# Editing a minibinder against Holliday junction resolvase

The target is Holliday junction resolvase: MSSYGKRKGATFETSVMKWLRSKKVFAERLTKAGAKDEGDIVAMVAGQTYIFELKATKKIDLPKFWAEATVEAENYAKARGLDEIPPRYVIIKRRMAGIDKAWVVENLEQWIERNCE

The starting binder is: SVIEKVEEALPKLDENNKIDIESLKKVLPELDEEMLESMLEFVEEVIEEQEKEKKKKGGKKNQ

In silico complex, binder last:
Amino acid sequence: MSSYGKRKGATFETSVMKWLRSKKVFAERLTKAGAKDEGDIVAMVAGQTYIFELKATKKIDLPKFWAEATVEAENYAKARGLDEIPPRYVIIKRRMAGIDKAWVVENLEQWIERNCE
Amino acid sequence: SVIEKVEEALPKLDENNKIDIESLKKVLPELDEEMLESMLEFVEEVIEEQEKEKKKKGGKKNQ
Repeated sequence: MSSYGKRKGATFETSVMKWLRSKKVFAERLTKAGAKDEGDIVAMVAGQTYIFELKATKKIDLPKFWAEATVEAENYAKARGLDEIPPRYVIIKRRMAGIDKAWVVENLEQWIERNCE
Repeated sequence: SVIEKVEEALPKLDENNKIDIESLKKVLPELDEEMLESMLEFVEEVIEEQEKEKKKKGGKKNQ
């Protein structure tokens, strides 16, 4: 793992965090835990915590990305003793586009649970 | 403590920021000290921006 590749990922994380803050949404980068990842960014909107997994890669593998985000939100909740696991999203960088054009991805089960239940 | 500083800063946010103060208070117990410091920094930055906007609208520069 070269520092070059890690630096690119950190730059995207910082950009997303700063963009969210510019919209008056609290957001912070999550420090990588030694044993378990808890996601890349945590955001808090209207009293709800959200876990974001950020992908700045060329290859898009949604099932894999979603599985990662799912485990990371579970880890976040366990580390803090939360009764409920926060919703999670995958944030996918778009090449040659502004930060505000990144994709926000969830699966259908989370969508229906949050919007209709 | 840091959580007390956050709680003292939250009421200074005006309504134009669209930040729900009561909702933020609900998440404070889940935050460790490092995250509370980050939250405080965020809140203080918003307050600073709103003070700068007030000065642009109502302030005059000294000659």

All structures and binding outcomes here are computed predictions, not measurements.

## Trial 1

Binder E30, in helix 2, lies against target M44 and L82 and hydrogen-bonds to T49 and Y76. Binder F42, in helix 3, covers target R21, K24, V25 and F26. Does E30N/F42Y weaken predicted binding relative to the starting design, our first incumbent?

Yes, greatly. The model finds no reliable placement for the variant, so neither edit can be singled out.

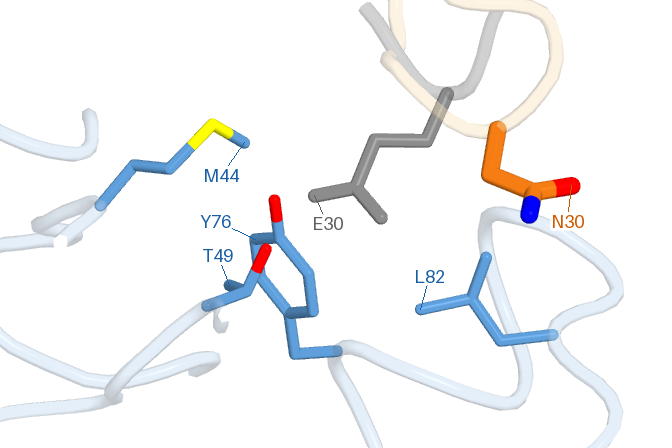
E30N beside target M44, T49, Y76 and L82, with the old side chain gray, the new one orange and target residues blue. The close-ups each come from a single predicted structure, whose polar contacts are dashed; a bond that most other predictions lack is treated as absent in the text.

## Trial 2

In helix 3, S38 hydrogen-bonds to target R21 and E28, and both it and M39 touch target F26. Does S38A/M39V leave predicted binding better or worse?

Far worse, again without a dependable pose. Losing the serine hydroxyl and shortening residue 39 could each contribute.

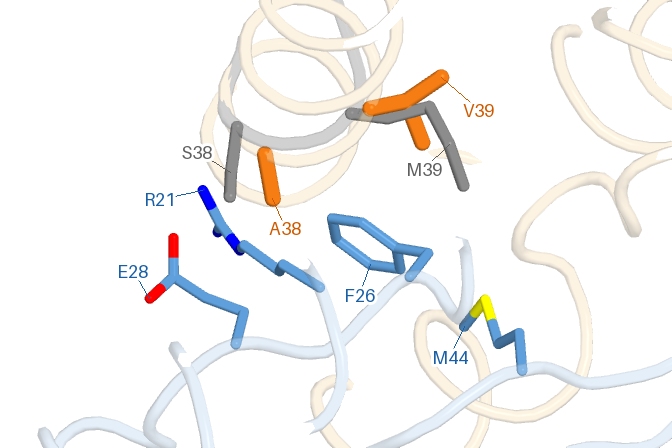
S38A/M39V overlaid on the earlier design's pose, near target R21, F26, E28 and M44.

## Trial 3

Loop residue K18 has no lasting target contact, while M39 rests on target F26. How does modelled binding shift, if at all, with K18S/M39F?

Upward, making this the incumbent. S18 grazes target K24 and F39 keeps the F26 contact, though binder M35 loses target V42. Pairing two aromatic rings may help, but the edits are not separated.

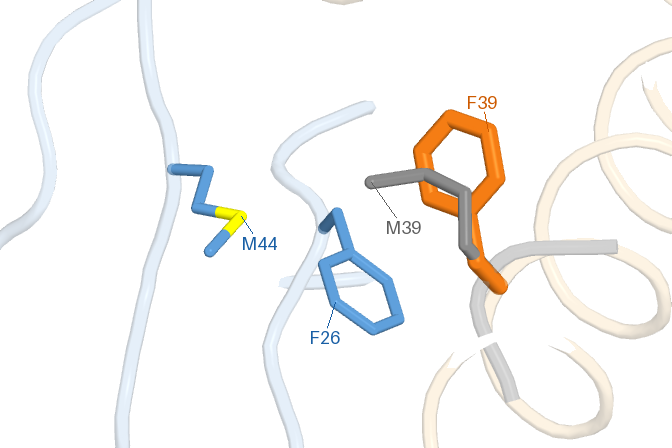
M39F beside target F26 and M44.

## Trial 4

S23, in helix 2, touches target A46, and F42 covers target R21 and K24 to F26. Does S23Y/F42W give the target a stronger predicted partner?

No, a weaker one. Y23 trades A46 for target G47, Q48 and hydrogen bonds to T49, while W42 keeps the same neighbors. Binder V27 and S38 each lose a contact, suggesting that the added bulk disturbs the fit.

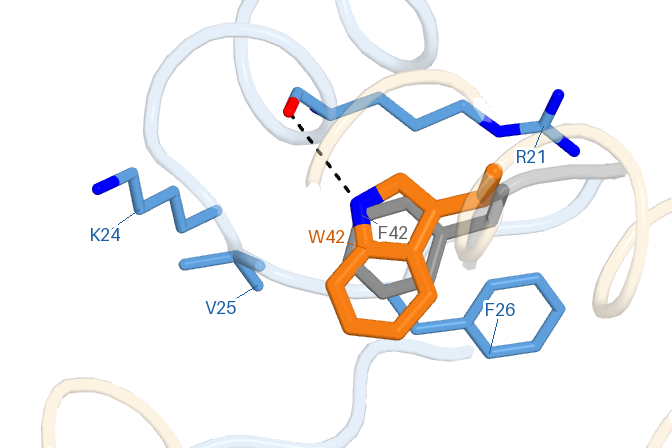
F42W beside target R21, K24, V25 and F26.

## Trial 5

E30 hydrogen-bonds to target T49 and Y76, while E45 in helix 3 has no stable partner. Would one expect E30R/E45M to bind less well than the incumbent?

Yes, weaker binding is expected. M45 reaches target R21, but R30 retains only target L82. Arginine cannot accept hydrogen bonds as glutamate does, a plausible cause.

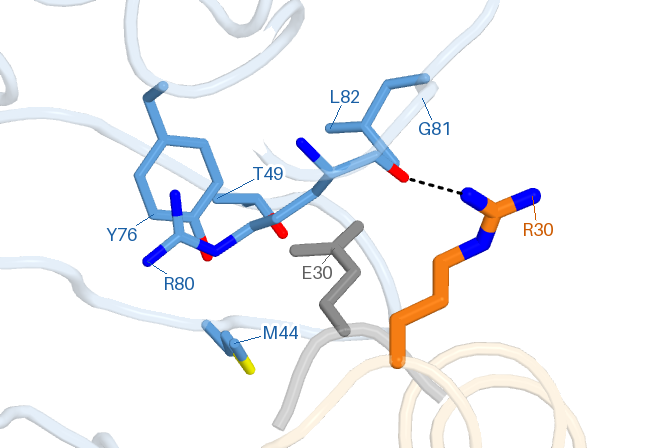
E30R beside target M44, T49, Y76, R80 and L82.

## Trial 6

V2, in helix 1, makes no regular target contact, and loop residue L31 touches target M44. Does V2M/L31M weaken predicted binding?

No, it strengthens it, and both edits carry forward. M31 spans target F26 and M44, although binder M35 loses target E28. With M2 still off the interface, methionine's flexible reach at 31 is the likelier explanation.

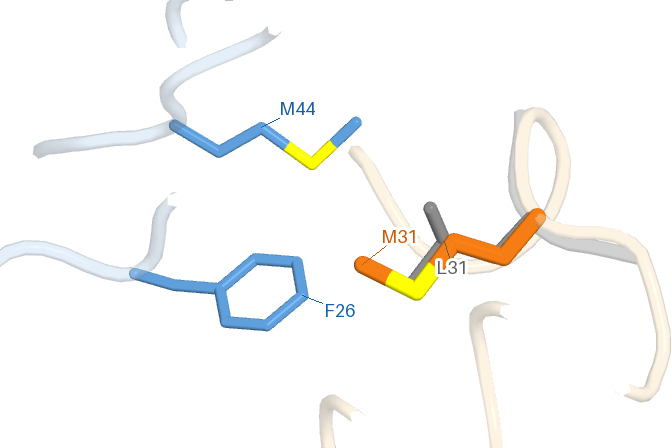
L31M beside target F26 and M44.

## Trial 7

In helix 3, E34 has no consistent partner and E49 forms a salt bridge with target K24. Is E34K/E49M predicted to bind better or worse than the incumbent?

Better, and it takes over. K34 brushes target T31, and M49 lies against target S22 and K24. Binder E53 now supplies the salt bridge, and M35 regains target E28. The design may benefit from burying lysine's hydrocarbon stem while still pairing its charge.

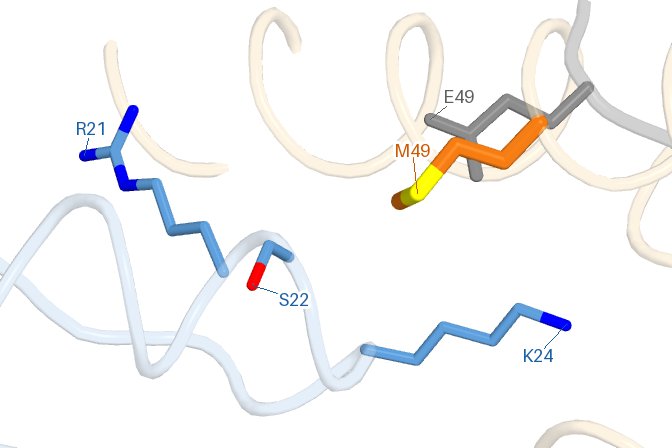
E49M beside target R21, S22 and K24.

## Trial 8

V27, in helix 2, sits against target M44 and G47, and F39 against target F26. Which way, if any, does V27F/F39Y move predicted binding?

Downward. F27 adds target Q48 and Y39 keeps F26, but binder I19 and S23 lose target K24 and A46. A ring at 27 may push this part of the binder away.

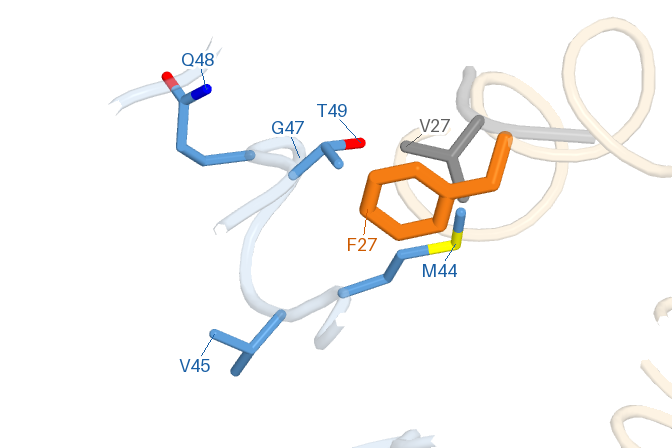
V27F beside target M44, G47, Q48 and T49.

## Trial 9

F42 covers four target residues, while Q50, further along helix 3, only grazes target K24. Does F42I/Q50N make a stronger partner in the model?

No, a much weaker one. I42 keeps only target R21 and F26, and N50 has no lasting contact. Binder V46 and M49 lose K24, and S38 loses its bond to R21, despite a new salt bridge from binder K34 to target E28. Isoleucine probably cannot replace the ring's broad face.

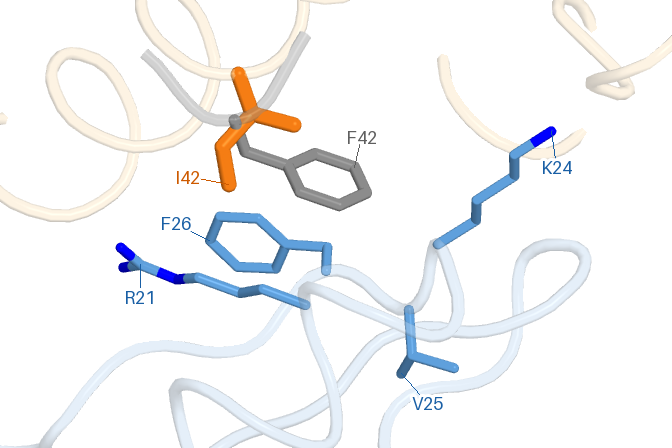
F42I beside target R21, K24, V25 and F26.

## Trial 10

V27 touches target M44 and G47, and M49 touches target S22 and K24. Should we anticipate poorer binding from V27E/M49E?

Yes, far poorer binding is predicted. E27 adds hydrogen bonds to target T49 and the Q48 backbone. E49 recovers its salt bridge with target K24, but binder V46 and E53 lose that lysine. The new polar contacts may not repay lost packing and the cost of burying charge.

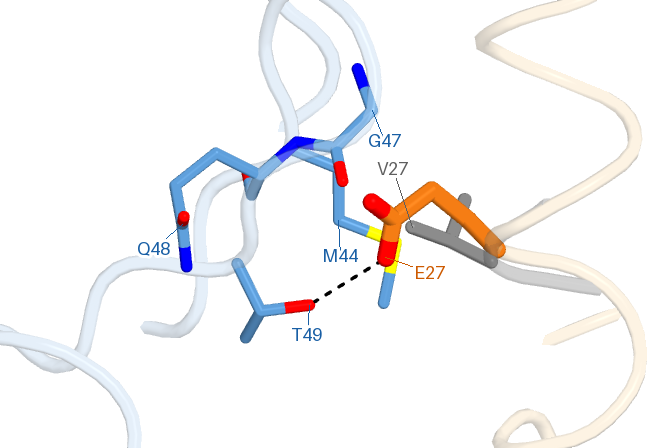
V27E beside target M44, G47, Q48 and T49.

## Trial 11

E30 bonds to target T49 and Y76, and F42 lies over target R21 and K24 to F26. Does E30L/F42H make the modelled binding weaker?

Yes, by a wide margin. H42 keeps those neighbors and adds hydrogen bonds to the target backbone, but L30 only skims target R80 and L82. Binder I19, S23 and M31 also lose contacts. Removing the carboxylate may unseat helix 2, though histidine's polarity could matter too.

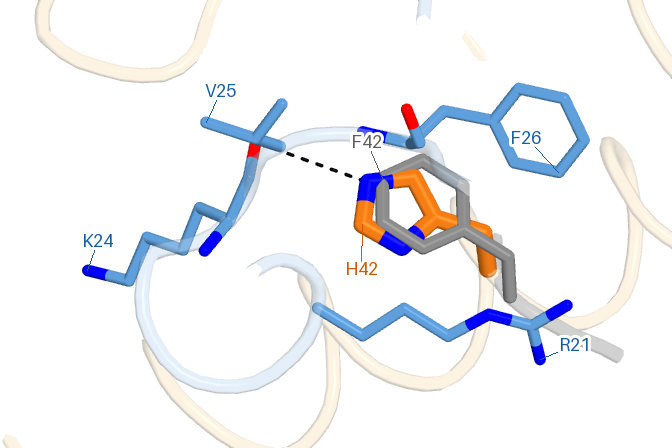
F42H beside target R21, K24, V25 and F26.

## Trial 12

M31 spans target F26 and M44, and E53 in helix 3 pairs with target K24. Does M31V/E53K leave predicted binding better or worse?

Much worse. V31 hardly reaches M44, K53 has no stable partner, and binder E30 loses target M44 and Y76. Valine seems too short, and the charge reversal removes a salt bridge.

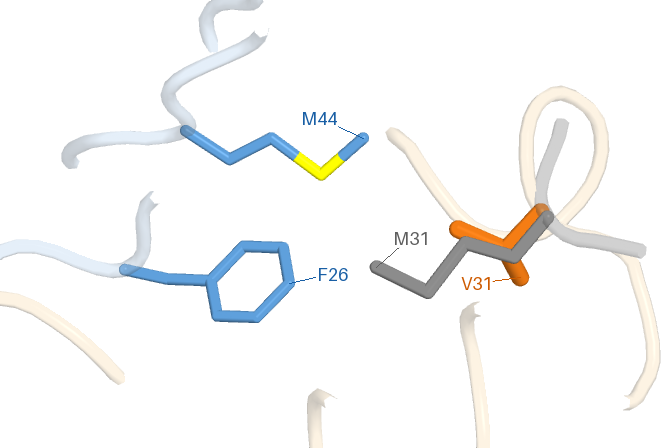
M31V beside target F26 and M44.

## Trial 13

V27 rests on target M44 and G47, and F42 on target R21 and K24 to F26. How does expected binding change, if at all, with V27W/F42Y?

It falls sharply. W27 leaves G47 and reaches target F26 and V42, while Y42 loses R21 but bonds to the K24 backbone. Binder S23 and E30 lose packing, which suggests crowding along helix 2.

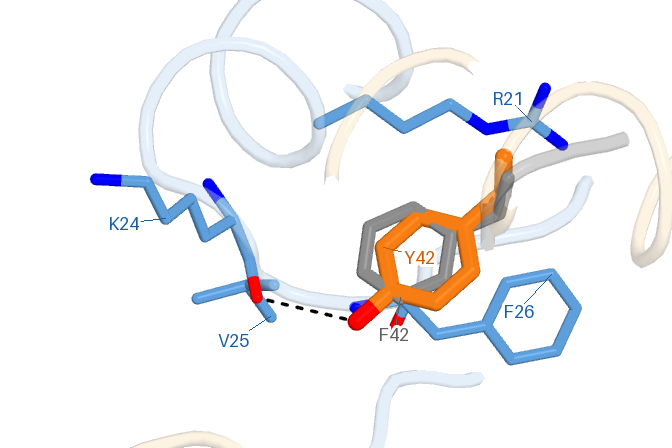
F42Y beside target R21, K24, V25 and F26.

## Trial 14

S23 touches target A46, and M49 meets target S22 and K24. Is S23V/M49E predicted to be a stronger partner than the incumbent?

No, a far weaker one. V23 adds target G47 and E49 pairs with K24, but binder I19 and E53 lose K24, and M35 loses target E28. This echoes trial 10 and points toward methionine at 49, though neither trial isolates it.

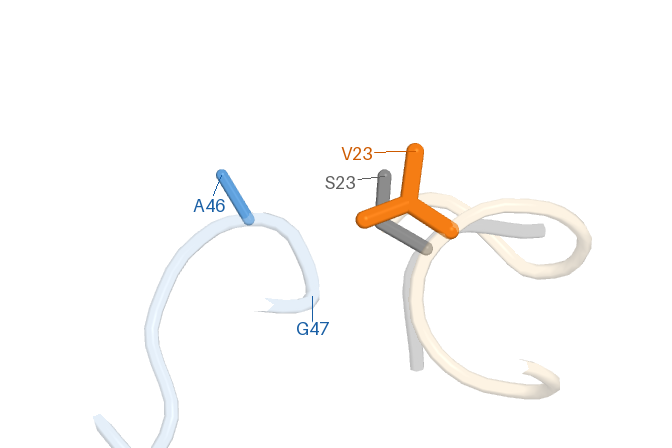
S23V beside target A46 and G47.

## Trial 15

M35, in helix 3, lies on target strand residues F26, E28 and V42, while Q50 skims target K24. Would M35W/Q50Y be expected to bind less well?

Yes, the prediction is much weaker. W35 adds target M44 and Y76, and Y50 settles against K24, yet binder I19, E30 and S38 each lose packing. The large rings may gain contact at their neighbors' expense.

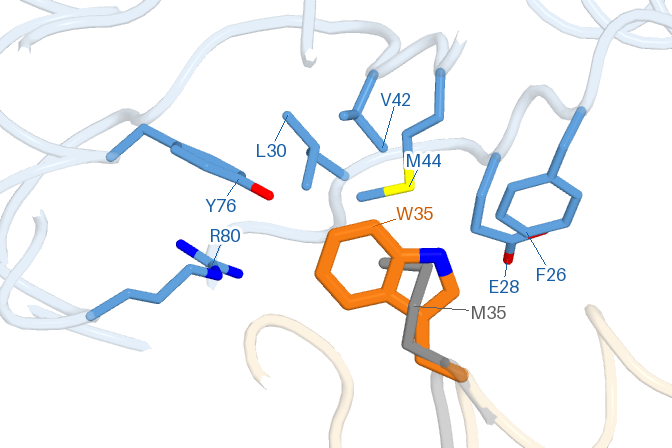
M35W beside target F26, E28, V42, M44 and Y76.

## Trial 16

M35 covers target F26, E28 and V42, and E45 now grazes target R21. Does M35R/E45Q weaken predicted binding?

Yes, severely, and no credible pose emerges. Arginine might pair with E28, but its bulk and charge probably suit the nonpolar F26 and V42 poorly.

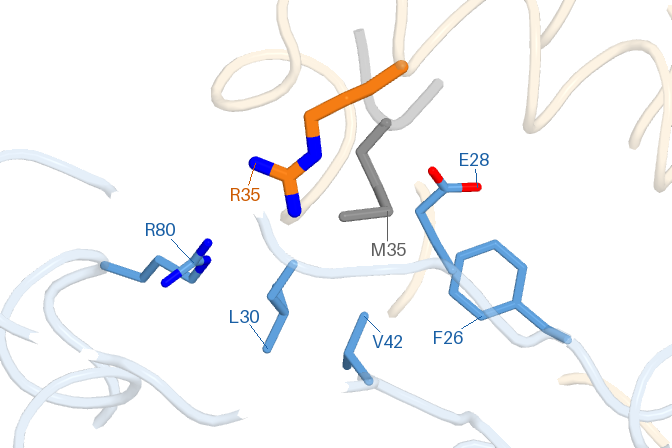
M35R beside target F26, E28, L30, V42 and R80.

## Trial 17

V27 touches target M44 and G47, and E30 bonds to target T49 and Y76. Does the model rate V27Y/E30D better or worse than the incumbent?

Worse. Y27 adds a hydrogen bond to the G47 backbone, but D30 keeps only target L82, and binder S23 loses target A46. Aspartate retains the charge yet apparently lacks the reach, and the ring may again crowd helix 2.

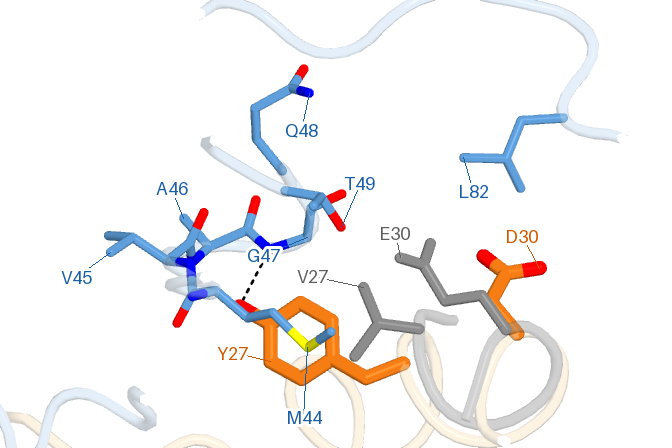
V27Y/E30D beside target M44, A46, G47, T49 and L82.

## What this target wants

The best design comes from trial 7 and carries V2M/K18S/L31M/E34K/M39F/E49M. Its predicted binding is far better than the start's, with a confidently modelled interface.

Its sequence is: SMIEKVEEALPKLDENNSIDIESLKKVLPEMDEKMLESFLEFVEEVIEMQEKEKKKKGGKKNQ

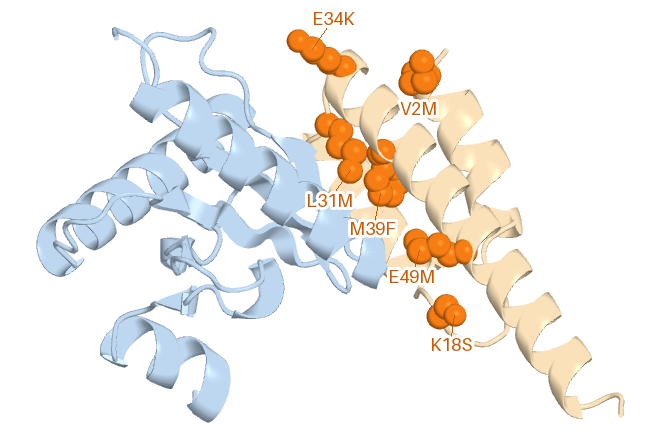
The final complex, with the target pale blue, the binder pale orange and side chains that differ from the start as orange spheres.

Because every trial pairs two edits, preferences at single positions remain inferences. The predictions favor covering target F26, V42 and M44 with flexible methionines at binder positions 31 and 35 and phenylalanine at 39. They also favor phenylalanine at 42, across target R21 and K24 to F26. Around target K24, they favor nonpolar binder residues I19, V46 and M49, with E53 pairing the charge.

The preferred polar anchors are binder E30, long enough to bond to target T49 and Y76, and binder S38, bonding to target R21 and E28. Small side chains, S23 and V27, suit the target's A46–G47 loop.

The predictions discourage rings at binder positions 23 and 27, charge at 27, extra bulk or charge at 35, valine at 31 or 39, and every replacement tried for E30 or F42. Above all, they disfavor gaining a new contact by displacing those already in place.